Side-chain replacements in a nanobody designed against a PspA-associated domain

The target is a bacterial PspA-associated domain-containing protein, or possibly one domain of it: MIVRIATEGQYKLADEAADRLNKLDNDAVAAAEAGDEPRFLELFAQIISVIRTEGTPLPADELHGSDVIVPPPDTSYEEARHEFTGDGLIPG

The starting binder is a nanobody (VHH) of 115 residues: QLQLVESGGGLVQAGGSMRLSCAASRNIFNYEVGWHRQAPGKQRELVAMIDYGDTEFADSVKGRFTISRDNTKNTVYLQMNSLKVEDTAVYYCAAKKYLRTEDYWGQGTQVTVSS

Here is the predicted structure of the unmutated complex.
Amino acid sequence: MIVRIATEGQYKLADEAADRLNKLDNDAVAAAEAGDEPRFLELFAQIISVIRTEGTPLPADELHGSDVIVPPPDTSYEEARHEFTGDGLIPG
Amino acid sequence: QLQLVESGGGLVQAGGSMRLSCAASRNIFNYEVGWHRQAPGKQRELVAMIDYGDTEFADSVKGRFTISRDNTKNTVYLQMNSLKVEDTAVYYCAAKKYLRTEDYWGQGTQVTVSS
Repeated sequence: MIVRIATEGQYKLADEAADRLNKLDNDAVAAAEAGDEPRFLELFAQIISVIRTEGTPLPADELHGSDVIVPPPDTSYEEARHEFTGDGLIPG
Repeated sequence: QLQLVESGGGLVQAGGSMRLSCAASRNIFNYEVGWHRQAPGKQRELVAMIDYGDTEFADSVKGRFTISRDNTKNTVYLQMNSLKVEDTAVYYCAAKKYLRTEDYWGQGTQVTVSS
């Protein structure tokens, strides 16, 4: 799975990391729906951390389409929470 | 629903230039936008991509193609210079939104490069 962190770059995730990312996304959707800003921001930070630490960076000079794009890490709560709605990131 | 409409295709002589437009029905600043092309009998290939200020190109078009966007017009442009006969294809604009796995696609615009 190829994931882009907007404004940063692309990472390749193995299946285990992709599964963890999907769980975090589902939890973030739930936090956003509940209006739980502290919980949402914590989960968004964990999503970014999983991608950065468990993913393999792709070279910036290689052309790859992304399977999933995540908002910039410095995105405000109000902007970010509107992107975390509906179904999970990874289709079954 | 996001709608994408490509324009600017047509017939051009080898060595010439052409600019394609991908007009979006809404602001696409937070979308990854790619130009794809499909030559007759070949698989569709990604040739250019823009995400925020980041751009990248397939090796076959590097140095000849550039990609840009005008957020006031919700439009992404593909500038194609030094065109070759092998650039002949239907060119498609595609956009992917944050946290979605499905792309939005235009209908395509034909580019024909004659020798």

The site centres on target residues Ala60 to Pro72, where a loop leads into a short hydrophobic strand formed by Val68, Ile69 and Val70. It also takes in Arg4 on another strand, the helical residues Asp25 and Glu83, and the loop that follows Glu83. Both chains are numbered sequentially, without an antibody numbering scheme.

All structures and effects are computed rather than measured, with each effect resting on how a predicted interface is rated. Every variant is made from and compared with the template, the best design up to that point. Replacements always refer to the binder.

The replacement p.Arg100Lys, in CDR3, greatly increases predicted affinity and is carried into the template. Arginine only grazes target Asp67 and Val68, and lysine is just as lightly engaged with Asp67, Gly86 and Asp87. Elsewhere, binder Asn30 comes to rest against target Glu83, while binder Met49 and Tyr52 give up some packing. The positive charge is conserved, and these contacts do not readily explain so large a gain.

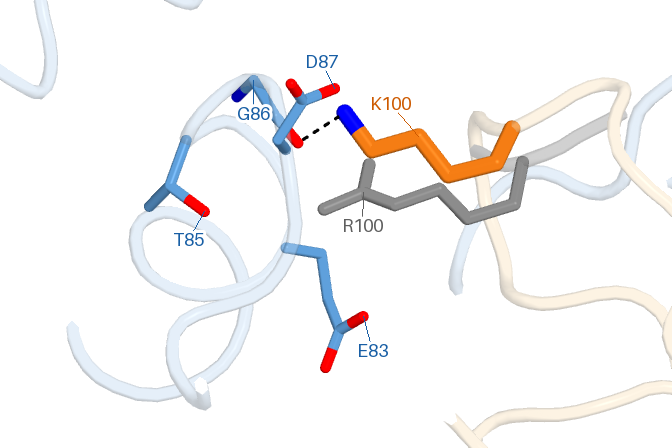
The replacement p.Arg100Lys, with the old side chain in gray, the new one in orange and target Glu83, Thr85, Gly86 and Asp87 in blue. Only one of the repeated predictions is pictured each time, with dashes for its possible hydrogen bonds; the text counts only contacts that most of the models share.

The variant p.Asn30Ser + p.Asp51Phe, spanning CDR1 and CDR2, is strongly disfavored by the calculation. Serine loses the hydrogen bond and packing that asparagine has with target Glu83. Phenylalanine stays against target Arg4 and reaches Ala6 and Ile69, but removes a negative charge beside the arginine, and binder Tyr52 parts from target Thr7 and Pro72. Either replacement could be responsible.

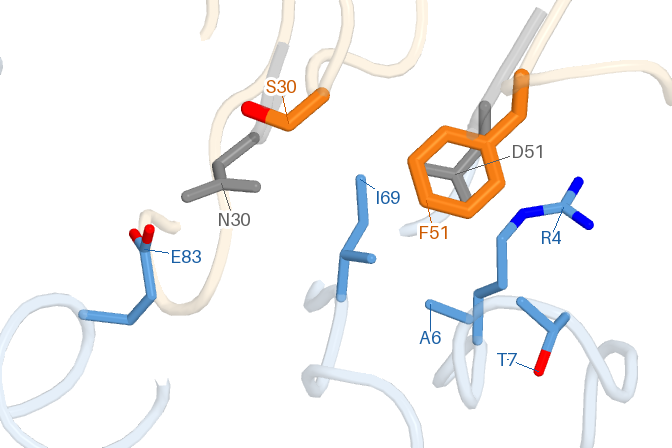
The variant p.Asn30Ser + p.Asp51Phe with target Arg4, Ala6, Thr7, Ile69 and Glu83.

In CDR1, p.Glu32Val is predicted to be very harmful. The glutamate forms a salt bridge with target Arg4 and hydrogen bonds with both the backbone and side chain of Ser66. Valine retains only the packing against target Ile69, which suggests that hydrophobic contact cannot stand in for this polar network.

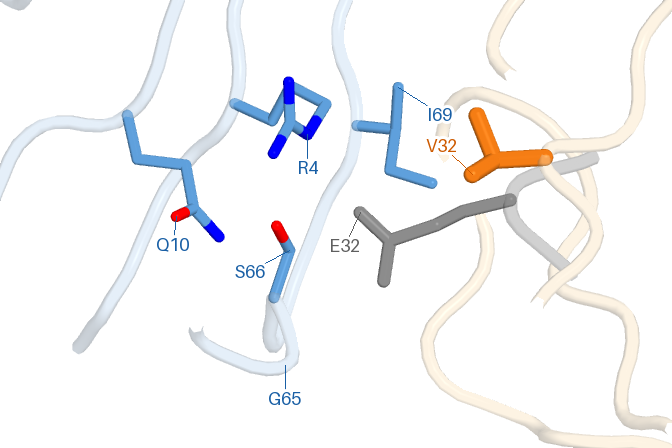
The replacement p.Glu32Val with target Arg4, Ser66 and Ile69.

With p.Glu32Asn, predicted affinity decreases sharply. Although asparagine can form hydrogen bonds, it too keeps only the contact with target Ile69. It is neutral and shorter than glutamate, so the position probably depends on charge, reach or both.

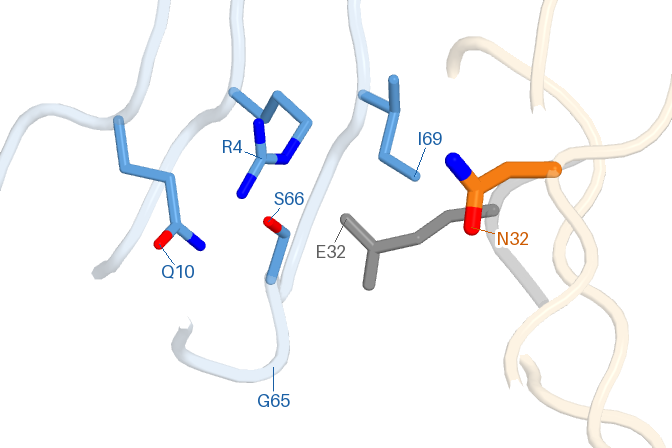
The replacement p.Glu32Asn with target Arg4, Ser66 and Ile69.

The calculation for p.Glu56Asp + p.Lys96Arg, in CDR2 and CDR3, strongly disfavors the pair. In the template, Glu56 merely brushes the target loop from Ala60 to Leu63, whereas Lys96 lies against target Ser66, Asp67 and Ile69. Both charges are preserved, yet the variant cannot be placed reliably on the target, leaving no new contacts to interpret.

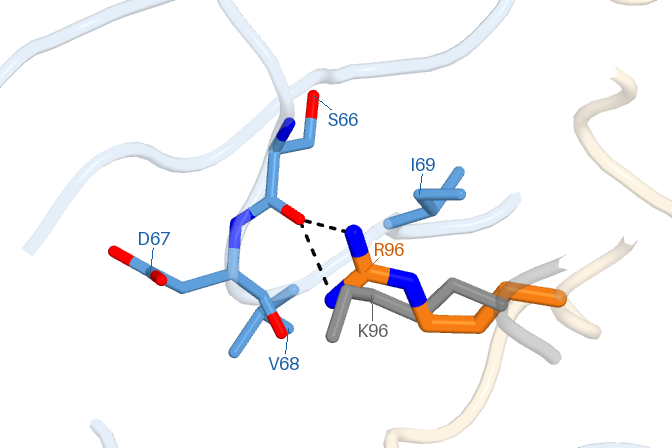
The replacement p.Lys96Arg with target Ser66, Asp67, Val68 and Ile69.

The CDR3 replacement p.Leu99Pro causes a large decrease in predicted affinity. Leucine makes a main-chain hydrogen bond with the backbone of target Ile69 and rests among Val70, Pro71, Glu83 and Phe84. No dependable arrangement of the complex emerges with proline. Because proline lacks an amide hydrogen and constrains the backbone, it plausibly disrupts pairing with the target strand.

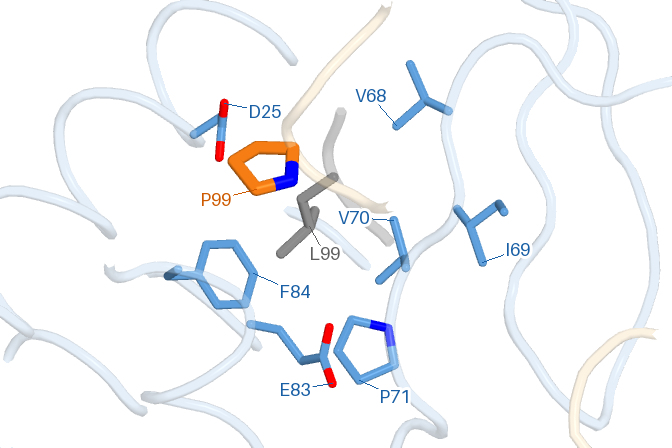
The replacement p.Leu99Pro with target Ile69, Val70, Pro71, Glu83 and Phe84.

On its own, p.Lys96Arg is predicted to be very harmful. The position of the binder again becomes uncertain, so this replacement is enough to account for the earlier result with p.Glu56Asp. The broad guanidinium group may not fit where lysine runs along target Ser66, Asp67 and Ile69.

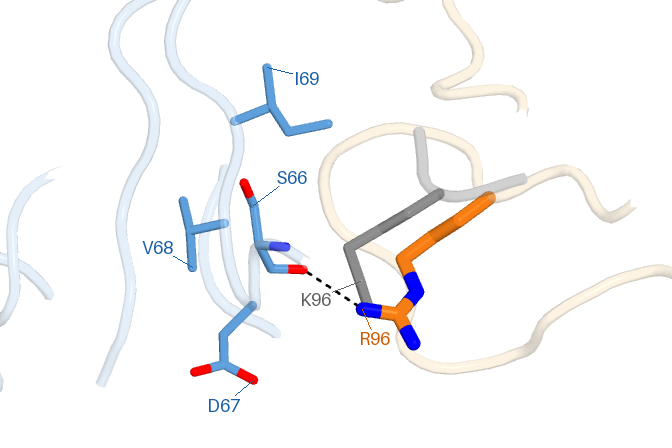
The single replacement p.Lys96Arg beside target residues Ser66 to Ile69.

With p.Leu99Met, predicted affinity increases, and this variant becomes the template. Methionine preserves the backbone hydrogen bond to target Ile69 and all of leucine's packing partners, while adding target Asp25 and Leu89. Binder Tyr98 also gains contact with target Glu83. A longer, unbranched and flexible side chain appears to fill this largely hydrophobic patch more completely.

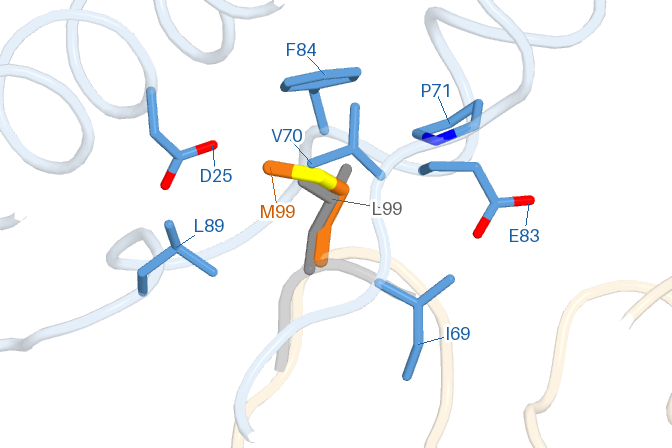
The replacement p.Leu99Met with target Asp25, Ile69, Val70, Phe84 and Leu89.

The variant p.Phe29Ala + p.Met49Gln is favored by the calculation, and both replacements pass into the template. Position 29, in CDR1, has no consistent contact with the target before or after. In CDR2, glutamine keeps methionine's packing against target Leu63 and adds a hydrogen bond to the backbone of His64, while binder Glu56 gains contact with target Glu62. An amide suits an accessible loop backbone, but neither replacement is tested alone, and an indirect effect of Ala29 remains possible.

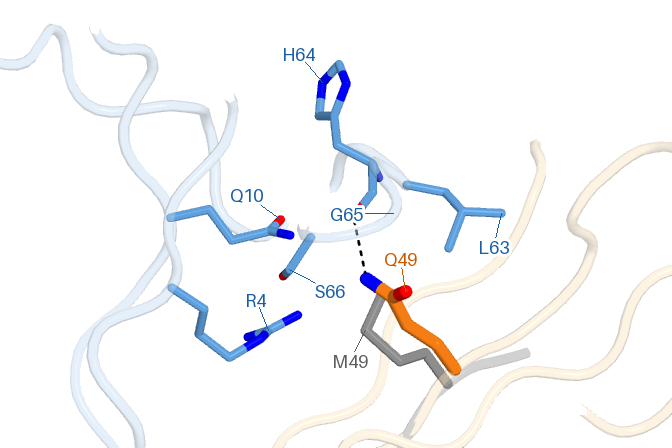
The replacement p.Met49Gln with target Arg4, Leu63, His64 and Ser66.

Within CDR3, p.Lys96Ala + p.Lys100Gln greatly decreases predicted affinity. Alanine is too short to maintain the packing against target Ser66 and Asp67 and scarcely reaches Ile69. In the current template, Lys100 forms hydrogen bonds with the backbone and side chain of target Thr85, and glutamine loses them. Since both positions shed contacts, their shares of the loss cannot be separated.

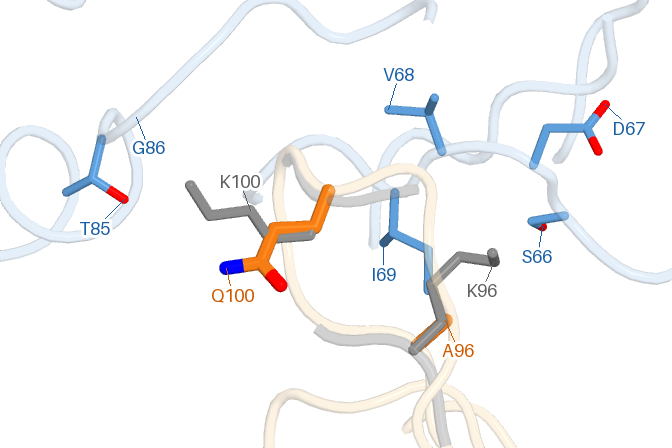
The variant p.Lys96Ala + p.Lys100Gln with target Ser66, Asp67, Ile69 and Thr85.

The replacement p.Met99Phe is strongly disfavored by the calculation. Phenylalanine holds the backbone bond to target Ile69 and picks up Val68, but no longer meets Glu83 or Leu89. Binder Asn30, Tyr52 and Lys100 lose contacts as well. The rigid ring may unsettle the surrounding interface, implying that shape matters here as well as hydrophobicity.

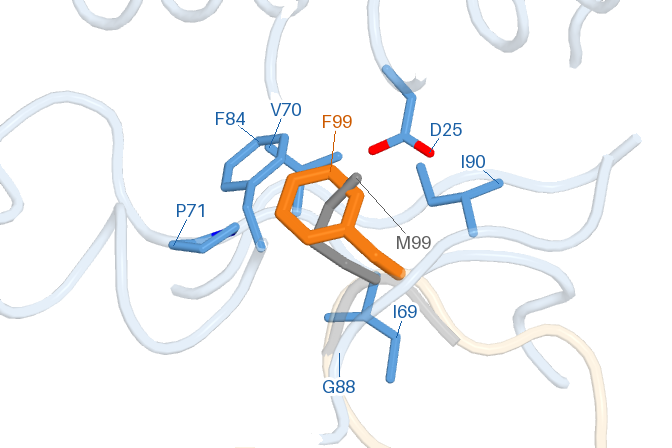
The replacement p.Met99Phe with target Asp25, Ile69, Val70, Pro71 and Phe84.

For p.Lys96Asp, the decrease in predicted affinity is large. Aspartate has only marginal contact with target Ser66 and Ile69 and none with Asp67, whose negative charge may repel it. Taken with the arginine and alanine variants, this points to a need for a side chain that is long and slender, and probably positive too.

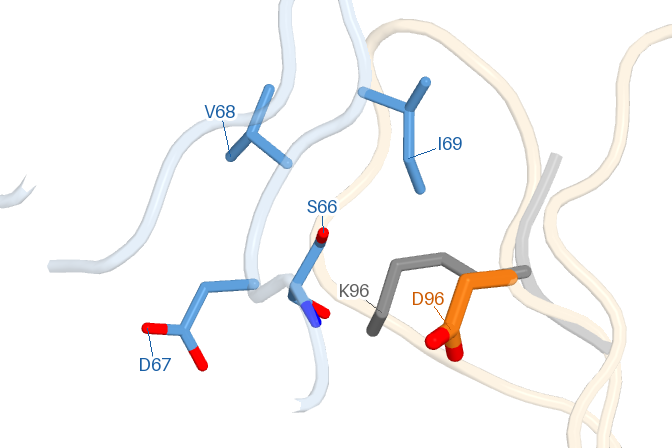
The replacement p.Lys96Asp with target Ser66, Asp67, Val68 and Ile69.

The CDR3 replacement p.Tyr98Asp is predicted to be highly harmful. Tyrosine lies across target Ala6, Ile69, Pro71 and Glu83, whereas aspartate leaves all of these and touches Leu89 instead. A small carboxylate is probably a poor match for a mostly nonpolar surface with an acidic edge.

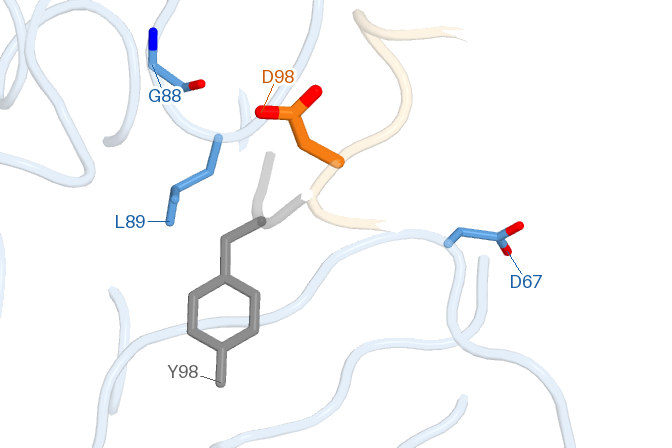
The replacement p.Tyr98Asp, with the old binder superimposed on the new pose, beside target Asp67, Gly88 and Leu89.

In CDR2, p.Glu56Asp is predicted to be harmless but brings no clear gain, so the template keeps glutamate. In this template, Glu56 forms a salt bridge with target Arg4 and lies against Glu62 and Leu63. Aspartate retains the bridge and the Leu63 contact, giving up only Glu62. A shorter side chain thus seems acceptable while the charge pairing survives.

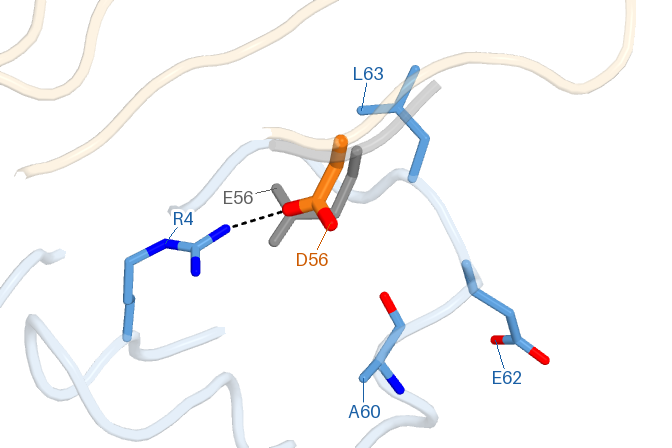
The replacement p.Glu56Asp with target Arg4, Ala60, Glu62 and Leu63.

With p.Glu56Asn + p.Phe57Tyr, predicted affinity decreases steeply. Asparagine trades the salt bridge with target Arg4 for a hydrogen bond to the backbone of Ala60, and either aromatic residue at binder position 57 only skims target Leu63. Binder Asn30 and Lys62 also lose their hydrogen bonds to the target. The contrast with the similarly sized aspartate makes the lost charge a likely cause, though a contribution from tyrosine cannot be excluded.

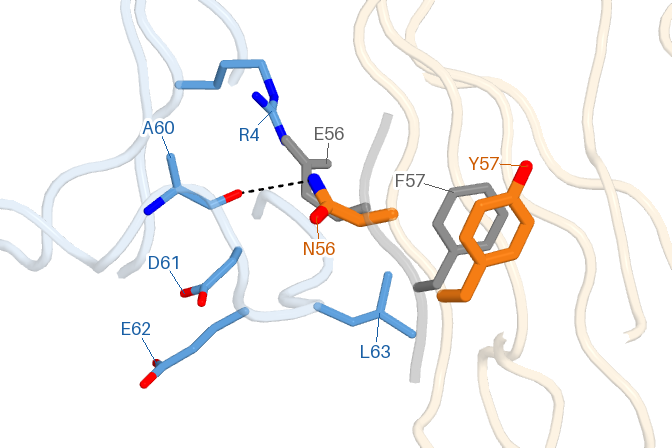
The variant p.Glu56Asn + p.Phe57Tyr with target Arg4 and residues Ala60 to Leu63.

The variant p.Asn30Leu + p.Lys100Arg is heavily disfavored by the calculation. Leucine cannot reproduce asparagine's hydrogen bond to target Glu83. Arginine gains a salt bridge with target Asp25 and keeps the bond to the Thr85 backbone, but not to its side chain, and binder Glu32, Tyr52 and Glu56 lose contacts. The result agrees with the earlier preference for lysine at position 100, although leucine may share the responsibility.

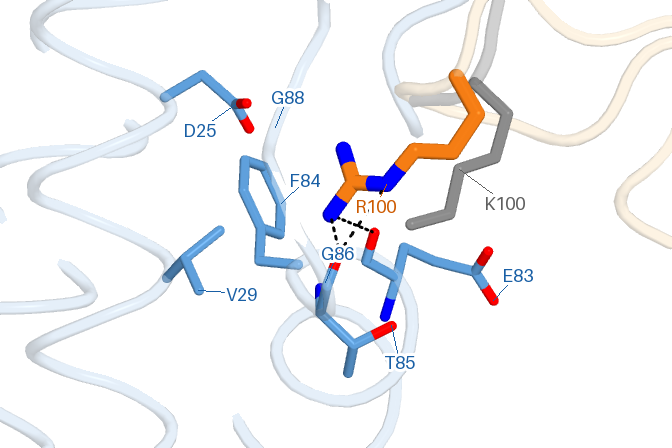
The replacement p.Lys100Arg with target Asp25, Glu83, Phe84 and Thr85.

The CDR2 replacement p.Gln49Lys is predicted to be very harmful. Lysine maintains the packing against target Leu63 and the bond to the His64 backbone, but brings a positive charge close to Arg4. Binder Glu32 and Glu56, both partners of that arginine, lose contacts with the target loop. Repulsion is a reasonable explanation, since neither methionine nor glutamine carries a charge.

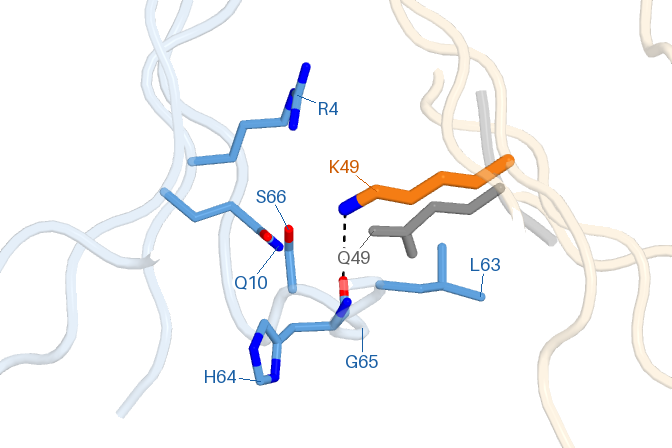
The replacement p.Gln49Lys with target Arg4, Leu63, His64 and Ser66.

The best design overall is p.Phe29Ala + p.Met49Gln + p.Leu99Met + p.Arg100Lys. Its interface is modelled with confidence, and its predicted affinity is far higher than that of the starting binder.

Its sequence is: QLQLVESGGGLVQAGGSMRLSCAASRNIANYEVGWHRQAPGKQRELVAQIDYGDTEFADSVKGRFTISRDNTKNTVYLQMNSLKVEDTAVYYCAAKKYMKTEDYWGQGTQVTVSS

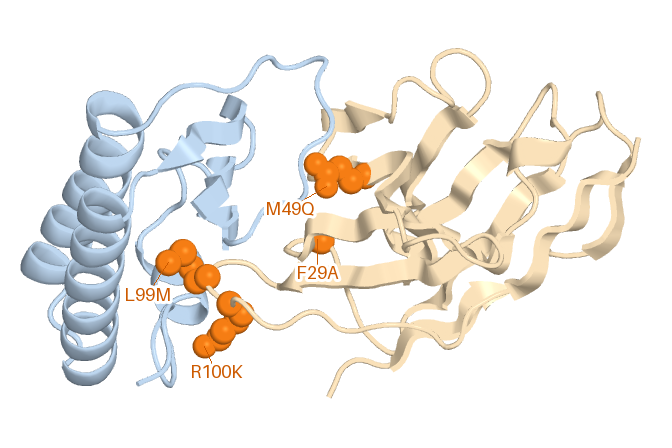
The whole final complex, with the target in pale blue, the binder in pale orange and the side chains that differ from the start as orange spheres.

The predictions favor a binder whose CDR3 fits closely along the target strand around Ile69. This calls for lysine at binder position 96, a broad side chain such as tyrosine at 98, and a flexible hydrophobic residue at 99, where methionine surpasses leucine and keeps the backbone hydrogen bond. Lysine is preferred to arginine at 100, near target Thr85. Binder Asn30 offers a hydrogen bond to target Glu83, although the evidence for its importance comes only from paired replacements.

Around target Arg4, the predictions favor acidic or neutral partners on the binder: glutamate at 32, either glutamate or aspartate at 56, probably aspartate at 51, and an uncharged residue such as glutamine at 49. They argue against removing these carboxylates or adding a positive charge among them, against aspartate at 96 or 98, and against proline or phenylalanine at 99. Even exchanging lysine for arginine at 96 or 100 is expected to weaken binding, so the target appears to select for side-chain shape as well as charge.